# Shaping a minibinder for a TIGR02444 family protein

The starting design is a helical minibinder of 93 residues that lays its first and fourth helices against a TIGR02444 family protein from Alphaproteobacteria. Nothing here is measured in an assay: the structures and all effects on binding are model predictions.

Target sequence: MSPTSFPPNEFWDFSSRLYARDGVAEASLALQDRHGIDVNLLLFCCWVAASGRGTFEDGELESAIDRVAAWRDNVILPLRDLRRYLKGGAAPAPYQLADELRRVIADIELHGEHVEQLILSAGMTRLGTGSFEAHRQARDAAVNLSRYFAILAIGLDEETDRAALRILVSAAFPSVEDWLVADWI

Starting binder sequence: NRLRRAMIKAINLLIDIKPGDEEKQKKIDALVDKIQKEAEKALDFPSVDSERVRELAQKVLDSKGNPEDLLKAIIELFDAIRKAGYFDQADDN

Folding the sequences together gives this model.
Amino acid sequence: MSPTSFPPNEFWDFSSRLYARDGVAEASLALQDRHGIDVNLLLFCCWVAASGRGTFEDGELESAIDRVAAWRDNVILPLRDLRRYLKGGAAPAPYQLADELRRVIADIELHGEHVEQLILSAGMTRLGTGSFEAHRQARDAAVNLSRYFAILAIGLDEETDRAALRILVSAAFPSVEDWLVADWI
Amino acid sequence: NRLRRAMIKAINLLIDIKPGDEEKQKKIDALVDKIQKEAEKALDFPSVDSERVRELAQKVLDSKGNPEDLLKAIIELFDAIRKAGYFDQADDN
């Protein structure tokens, strides 16, 4: 049986590198846990800036959210719910067998996240021909993230939320000074 | 703190500036002048490395002809003054 392979995807490659950096997974999951925010869309906000596309055009982020909604609601979230249900076992199923199933589901969930990222990047039809200057990109990412929170009707009054977003931006643009990122978020 | 605000404003203008933008260039020039004047006050702060700050203030002046060089110079100056704790003072607005 031939393995399933994904087409090349710059957004996935970017996301994998960013998510592996210190504090990024923790910050992203904190925002997910507090607000139900889609981590893929947080990473997408950063990638649009990092890929030379600047800030979102009118309606562009809303369209991206709409494009992934059915996949998220009908594939990713049910798999995540099942994985979470199996955490710590599911008596009377034997613990080790339920835990092995949980790990298989986690792999399937990750496959679903990869598909979501393909949907997001495929919807980004404009070319990345803008600025690759790191300070501009970092500020653009901050603007994109703030716009996402605004669309979700989530205020940025809580320092905890701003601190998590600063972690994402600083990790995406490590040459940009933390005190400057703090001016934008 | 007047120095902090002037430097941050200059950084944000320099991030946005394009060749031939005379309006932004005039604002940047005025902010560089203000940065020089306000940085002189920072030299008297006990933790400030005055030799380093003078050096970086001169680098800002020397970089006025190149927005990328000017941006980097202002960031270096800011960081040197920040590390001394100068920006931790109560603002006089």
């Amino acid at each position: 049986m031939s393995p399933t392979s994904f087409p090349p995807n710059e957004f996935w490659d970017f996301s994998s590198r960013l998510y592996a950096r210190d504090g990024v997974a923790e910050a992203s999951l904190a925002l997910q846990d507090r607000h139900g925010i889609d981590v893929n869309l947080l990473l997408f906000c950063c990638w649009v800036a990092a890929s030379g596309r600047g800030t979102f055009e009118d309606g562009e982020l809303e369209s991206a959210i709409d494009r992934v909604a059915a996949w998220r609601d009908n594939v990713i979230l049910p798999l995540r719910d099942l994985r979470r249900y199996l955490k710590g076992g599911a008596a009377p199923a034997p613990y080790q067998l339920a835990d092995e199933l949980r790990r298989v589901i986690a792999d399937i969930e990750l496959h679903g996240e990869h598909v979501e990222q393909l949907i997001l990047s495929a919807g980004m039809t404009r070319l990345g021909t803008g600025s690759f200057e790191a300070h501009r990109q970092a500020r653009d990412a901050a603007v994109n993230l703030s716009r996402y929170f605004a669309i979700l009707a989530i205020g940025l009054d809580e320092e905890t939320d701003r601190a998590a977003l600063r972690i994402l931006v600083s990790a995406a643009f490590p040459s940009v000074e933390d005190w400057l990122v703090a001016d934008w978020i | 703190n007047r120095l902090r605000r002037a430097m941050i404003k200059a950084i944000n203008l320099l991030i946005d500036i394009k060749p031939g933008d005379e309006e932004k260039q005039k604002k940047i020039d005025a902010l560089v002048d203000k940065i020089q004047k306000e940085a002189e006050k920072a030299l008297d702060f006990p933790s400030v490395d005055s030799e380093r700050v003078r050096e970086l203030a001169q680098k800002v002046l020397d970089s006025k002809g190149n927005p990328e060089d000017l941006l980097k110079a202002i960031i270096e100056l800011f960081d040197a003054i920040r590390k001394a704790g100068y920006f931790d003072q109560a603002d006089d607005n």

Binder residues I8, I11, I75, F78, D79 and R82 gather around the target's W179. Along helix 1, N12 hydrogen-bonds to the target's D183 and W184, I15 rests against H135, R136 and W184, and D16 forms salt bridges with R136 and R139.

Each round makes substitutions in the template, the best design so far, and is judged against it. Throughout, residues numbered above 100 are the target's, and the rest are the binder's.

## Round 1

In helix 4, L71 grazes E133 and H135, I75 touches H135, E177 and W179, F78 leans on W179, and D79 hydrogen-bonds to it. What do L71M, I75F, F78A and D79L do together?

The set is predicted to be strongly deleterious, and the binder can no longer be placed reliably. Leucine's side chain cannot hydrogen-bond, which may matter at position 79, but any of the substitutions could contribute.

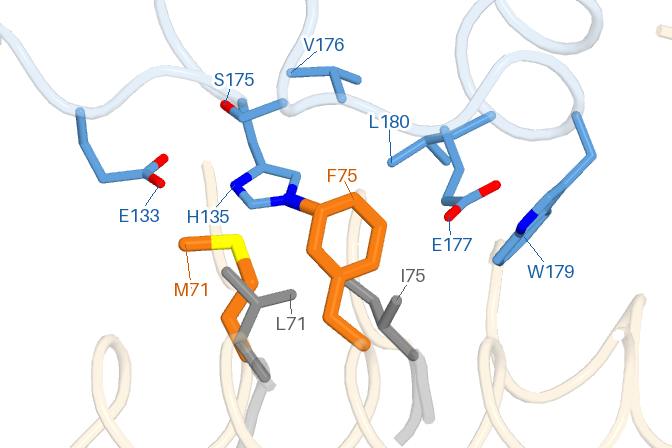
I75F and L71M near the target's H135, E177 and W179, with old side chains in gray, new ones in orange and target residues in blue. Only one of the repeated predictions is pictured each time, with dashes for its possible hydrogen bonds; the text goes by what most predictions agree on, which may be fewer bonds.

## Round 2

N12 bonds to D183 and W184, I15 lies against H135, R136 and W184, D16 pairs with R136 and R139, and F78 meets W179. How does the design fare with N12E, I15S, D16E and F78Y?

A strongly deleterious effect is predicted, with no dependable binding pose. Glutamate at 12 may repel D183, and serine at 15 offers little of isoleucine's nonpolar surface.

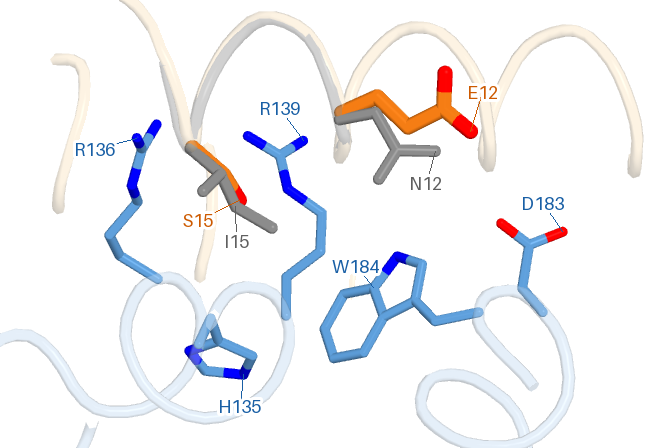
I15S and N12E laid onto the template's pose, with the target's H135, R136, D183 and W184.

## Round 3

I15 sits among H135, R136 and W184, while F78 contacts W179. What follows from I15E and F78W?

This pair is predicted to be strongly deleterious, leaving the pose uncertain. Although arginines are nearby, a charge at 15 would probably be costly to bury against W184. The larger ring at 78 may also crowd W179.

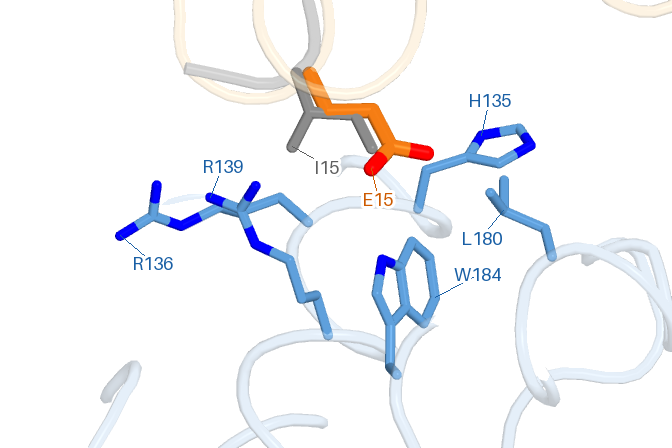
I15E laid onto the template's pose, near the target's H135, R136, R139 and W184.

## Round 4

N12 hydrogen-bonds to D183 and W184, and I75 reaches H135, E177 and W179. What is the effect of N12L with I75V?

The prediction is strongly deleterious, and no trustworthy pose emerges. Leucine is close to asparagine in size but lacks its amide, so lost hydrogen bonds are a plausible cause.

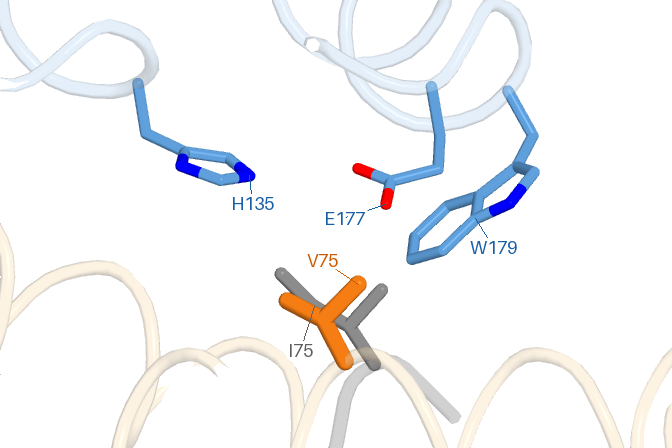
I75V beside the target's H135, E177 and W179.

## Round 5

In helix 1, I8 touches W179, I11 touches W179 and L180, N12 bonds to D183 and W184, and D16 pairs with R136 and R139. How do I8V, I11L, N12V and D16F affect binding?

They are predicted to be strongly deleterious, and the binder's position becomes unclear. Valine and phenylalanine cannot form the polar side-chain bonds of N12 and D16, which probably help align the helix.

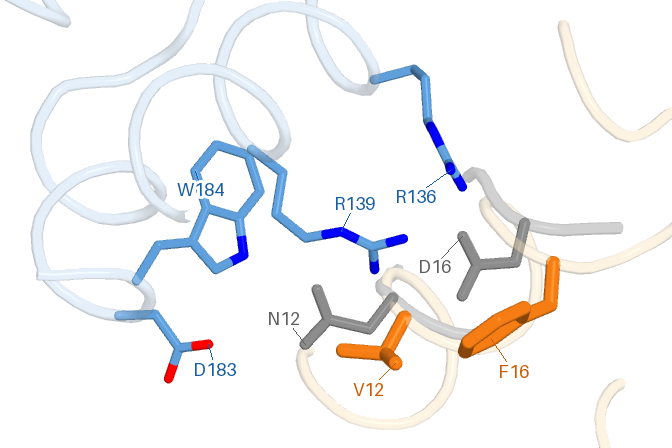
N12V and D16F laid onto the template's pose, facing the target's R136, R139, D183 and W184.

## Round 6

I8, I75 and F78 all contact W179, with I75 also reaching H135 and E177, and L71 brushes E133 and H135. What comes of I8V, L71Y, I75A and F78Q?

Their combined effect is predicted to be strongly deleterious, without a reliable pose. Removing so much nonpolar surface around W179 at once may leave its ring poorly covered.

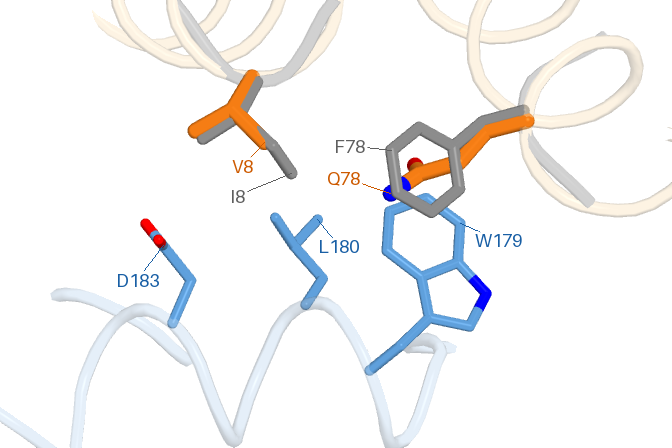
I8V and F78Q laid onto the template's pose, with the target's W179, L180 and D183.

## Round 7

I75 lies against H135, E177 and W179, and F78 against W179. What happens with I75V and F78L?

The pair is predicted to be deleterious. V75 keeps E177 and W179 but loses H135, and L78 still meets W179. Meanwhile I8 and I11 lose touch with W179 and D16 loses its bridge to R136, suggesting that changes in helix 4 can shift how helix 1 sits.

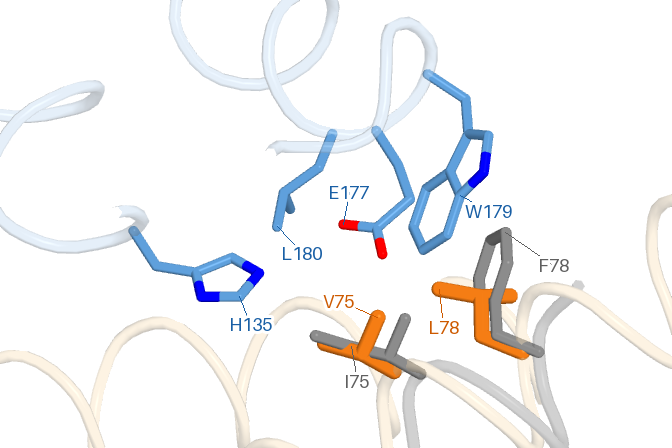
I75V and F78L with the target's H135, E177 and W179.

## Round 8

N12 bonds to D183 and W184, and D16 is bridged to R136 and R139. How does the template respond to N12D and D16E?

These substitutions are predicted to be deleterious, and the pose is in doubt. Aspartate keeps asparagine's shape but trades a hydrogen-bond donor for a negative charge, a likely mismatch with D183. The longer side chain at 16 may contribute too.

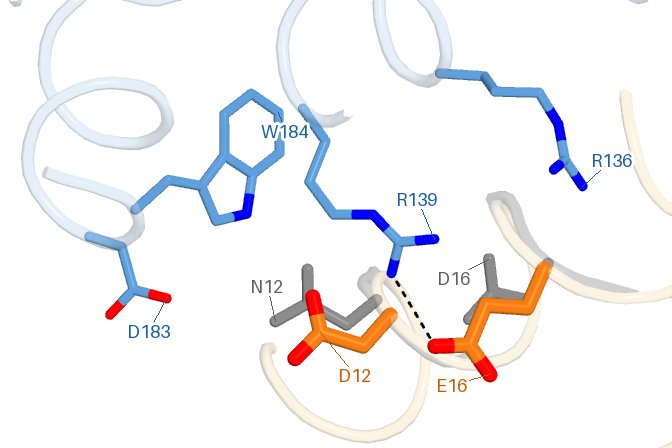
N12D and D16E opposite the target's R136, R139, D183 and W184.

## Round 9

M7 has no lasting target contact, I15 touches H135, R136 and W184, I75 touches H135, E177 and W179, and D79 hydrogen-bonds to W179. What do M7S, I15L, I75V and D79S bring?

The combination is predicted to be beneficial and becomes the template. L15 keeps the old contacts, adds R139 and makes a backbone hydrogen bond to R136, while L71 settles against H135. Against that, V75 retains only E177, S79 merely skims E177 and W179, and D16 loses its bridge to R136. Leucine's branching may fit position 15 better, though no substitution is tested alone.

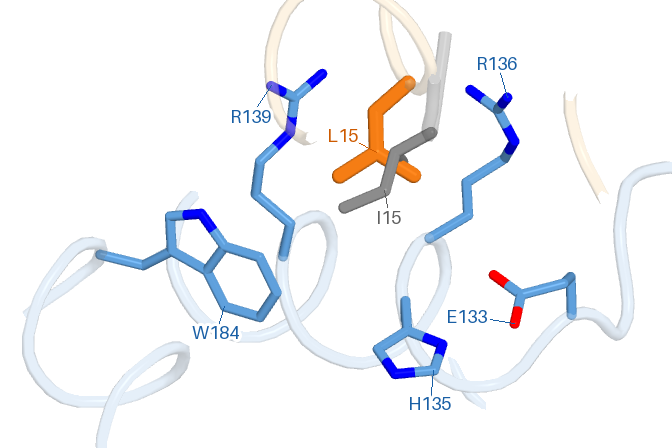
I15L among the target's H135, R136, R139 and W184.

## Round 10

K34, in helix 2, makes no steady contact with the target, whereas F78 rests on W179. What is the result of K34E and F78G?

A beneficial effect is predicted, and both substitutions are carried forward. Neither new residue holds a target contact, but R82 gains a salt bridge with D178, and F87, in a binder loop, now meets W179. Removing the ring at 78 may make room for this arrangement, although K34E could share the credit.

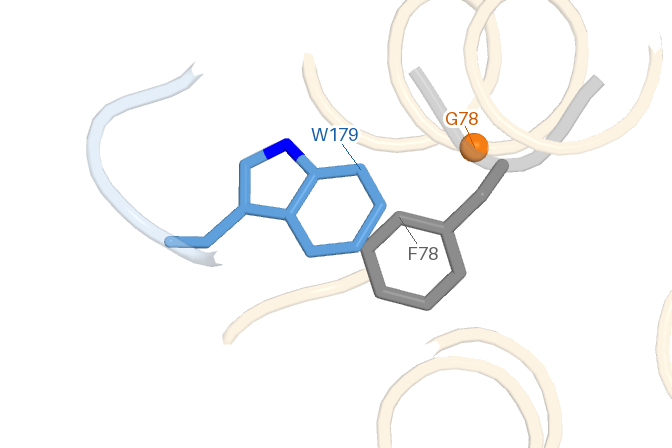
F78G next to the target's W179.

## Round 11

I8 contacts W179 and D183, I11 contacts W179 and L180, L15 lies among H135, R136, R139 and W184, and L71 meets H135. How do I8Y, I11Y, L15F and L71F fare?

The set is predicted to be strongly deleterious, and no convincing pose remains. So many aromatic rings introduced together probably overfill the interface, though this does not rule out each one separately.

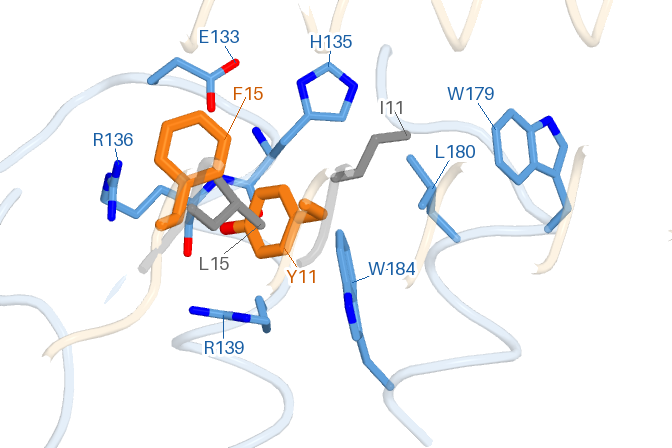
L15F and I11Y laid onto the template's pose, with the target's H135, R136, W179, L180 and W184.

## Round 12

I8 touches W179 and D183, while E23, in helix 2, has no steady target partner. What do I8N and E23A do?

They are predicted to be strongly deleterious. N8 keeps the same neighbors without forming a hydrogen bond, A23 stays out of contact, and R82 loses its bridge to D178. These modest changes do not readily explain so large an effect.

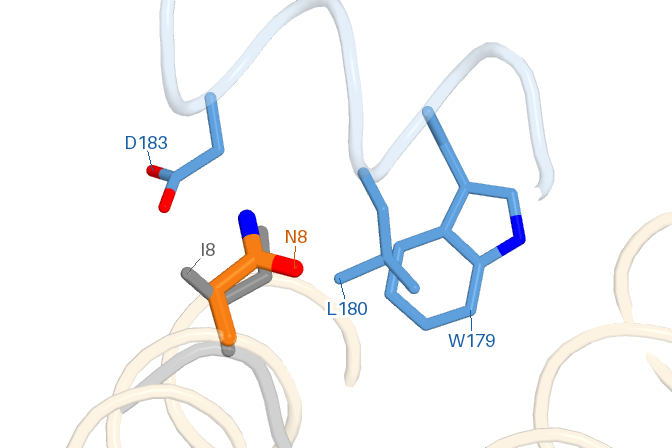
I8N beside the target's W179, L180 and D183.

## Round 13

L15 nestles among H135, R136, R139 and W184, and R82 both bridges to D178 and leans on W179. What follows from L15Q and R82K?

The predicted effect is strongly deleterious, with the binder's placement unresolved. Like serine and glutamate earlier, glutamine puts a polar group at 15, where nonpolar contact seems preferred. Lysine's share is unknown.

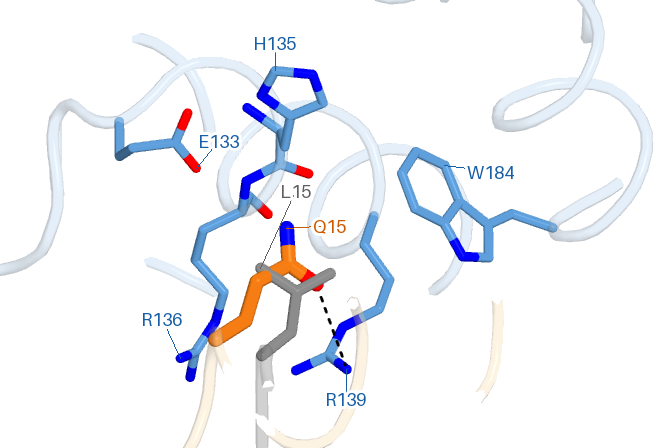
L15Q with the target's H135, R136, R139 and W184.

## Round 14

L15 again starts against H135, R136, R139 and W184, and R82 against D178 and W179. How about L15F with R82V?

This pair is predicted to be strongly deleterious. F15 preserves leucine's contacts, and V82 touches W179 but cannot form the salt bridge. R4 gains W179, yet I11 loses W179 and L180, and N12 loses a backbone hydrogen bond to R139. The larger ring may displace helix 1.

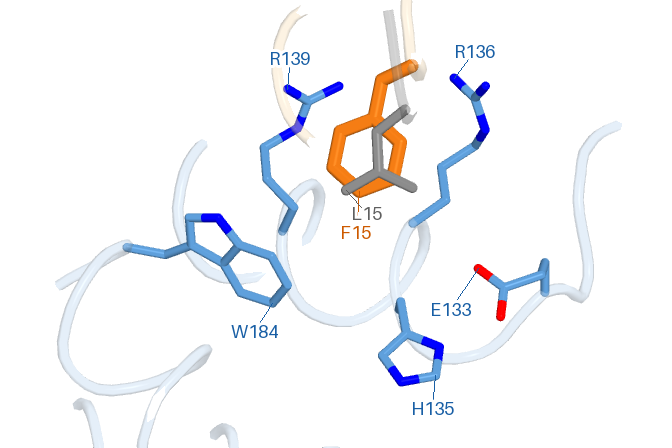
L15F amid the target's H135, R136, R139 and W184.

## Round 15

E68, in helix 4, has no regular target contact, and R82 engages D178 and W179. What is the effect of E68M and R82K?

The substitutions are predicted to be strongly deleterious. M68 picks up a contact with E133, and K82 stays on W179 but, despite its positive charge, does not bridge to D178. That loss may contribute, though it cannot be separated from the change at 68.

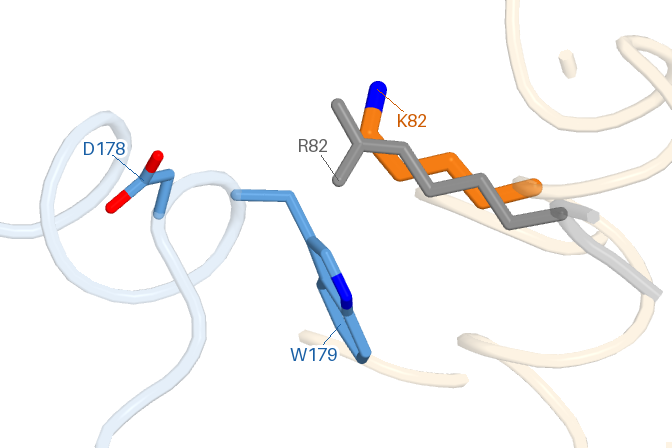
R82K near the target's D178 and W179.

## Round 16

I8 meets W179 and D183, K64 in helix 3 has no steady partner, L71 touches H135, and R82 engages D178 and W179. What comes of I8N, K64Q, L71F and R82H?

Together they are predicted to be beneficial, and all enter the template. N8 keeps its neighbors and now hydrogen-bonds to D183, F71 lies against H135, and H82 against W179. S79 gains a hydrogen bond to W179, while I11 loses that residue.

The new bonds and ring contacts may outweigh the loss of the D178 bridge, which is evidently dispensable here. I8N and L71F each appeared in an unfavorable set earlier, so their value may depend on their companions.

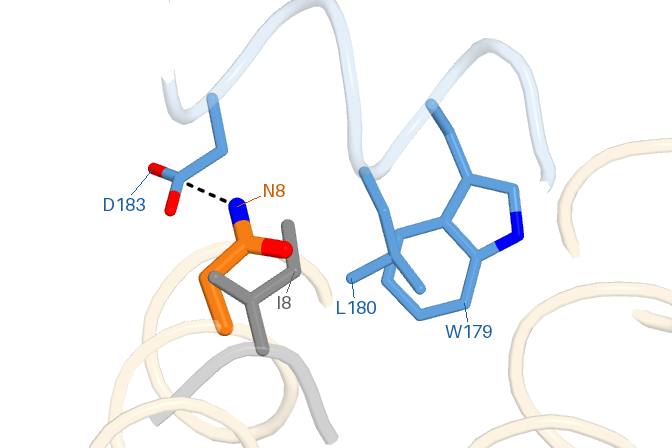
I8N with the target's W179, L180 and D183.

## Round 17

R4 lightly touches W179 and A182, N8 contacts W179 and hydrogen-bonds to D183, and the loop residues I17 and A90 have no steady partners. How do R4E, N8I, I17L and A90V perform?

A strongly deleterious outcome is predicted. E4 loses contact, and I8 touches W179 and D183 without the hydrogen bond. I11 regains W179, but S7 loses a contact with it and N12 no longer bonds to D183. Weaker anchoring at D183 is a plausible cause, perhaps compounded by the negative charge at 4.

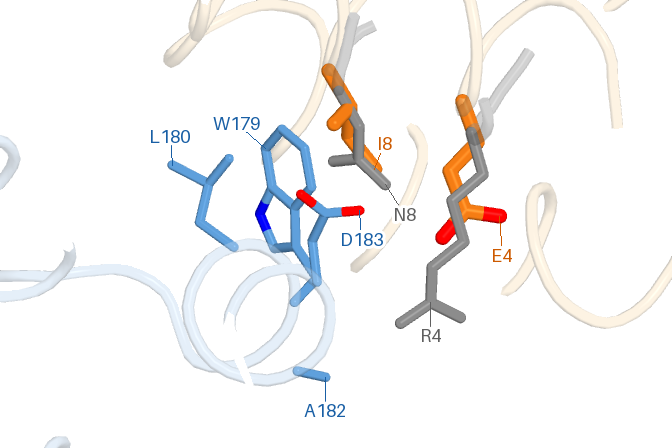
N8I and R4E near the target's W179, A182 and D183.

## Round 18

I11 rests against L180, and S79 hydrogen-bonds to W179. What do I11L and S79L do?

They are predicted to be strongly deleterious, and the binder has no reliable placement. Leucine at 79 removes a hydrogen-bonding group, as in round 1, and leucine at 11 may fit L180 less well. Neither is tested alone.

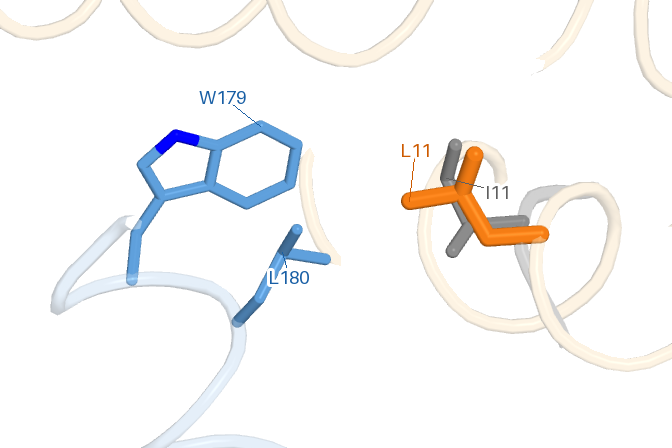
I11L laid onto the template's pose, beside the target's W179 and L180.

## What this target wants from a binder

The best design is the template from round 16, carrying M7S, I8N, I15L, K34E, K64Q, L71F, I75V, F78G, D79S and R82H. It is predicted to be far better than the start, with a confidently modelled interface.

Final binder sequence: NRLRRASNKAINLLLDIKPGDEEKQKKIDALVDEIQKEAEKALDFPSVDSERVRELAQKVLDSQGNPEDLFKAIVELGSAIHKAGYFDQADDN

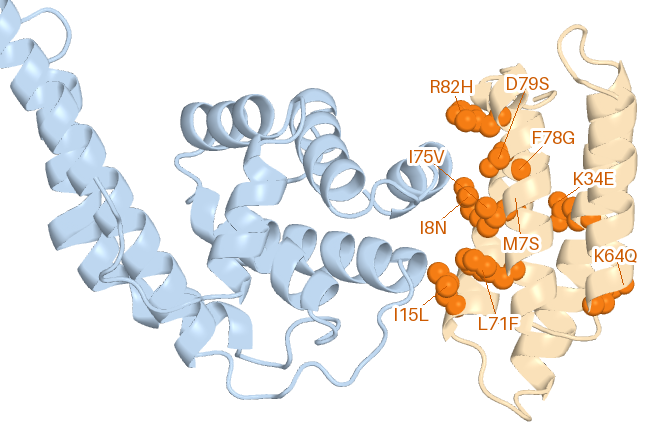
The final complex, with the target in pale blue, the binder in pale orange and side chains that differ from the start as orange spheres.

On binder helix 1, the predictions favor amides at 8 and 12: N8 bonds to the target's D183, and N12 to R139, D183 and W184. They favor leucine at 15 against R136 and R139, aspartate at 16 to pair with R139, and isoleucine at 11 against L180.

The target's W179 is best served by a mixed surround of S7, N8, H82 and F87, with a hydrogen bond from S79 and just glycine at 78. F71 against H135 and V75 against E177 complete the interface.

The predictions disfavor acidic or nonpolar replacements at 12, polar or aromatic ones at 15, leucine at 11 or 79, and several new rings crowded into helix 1. Because every substitution comes with others, these preferences are inferences from combinations.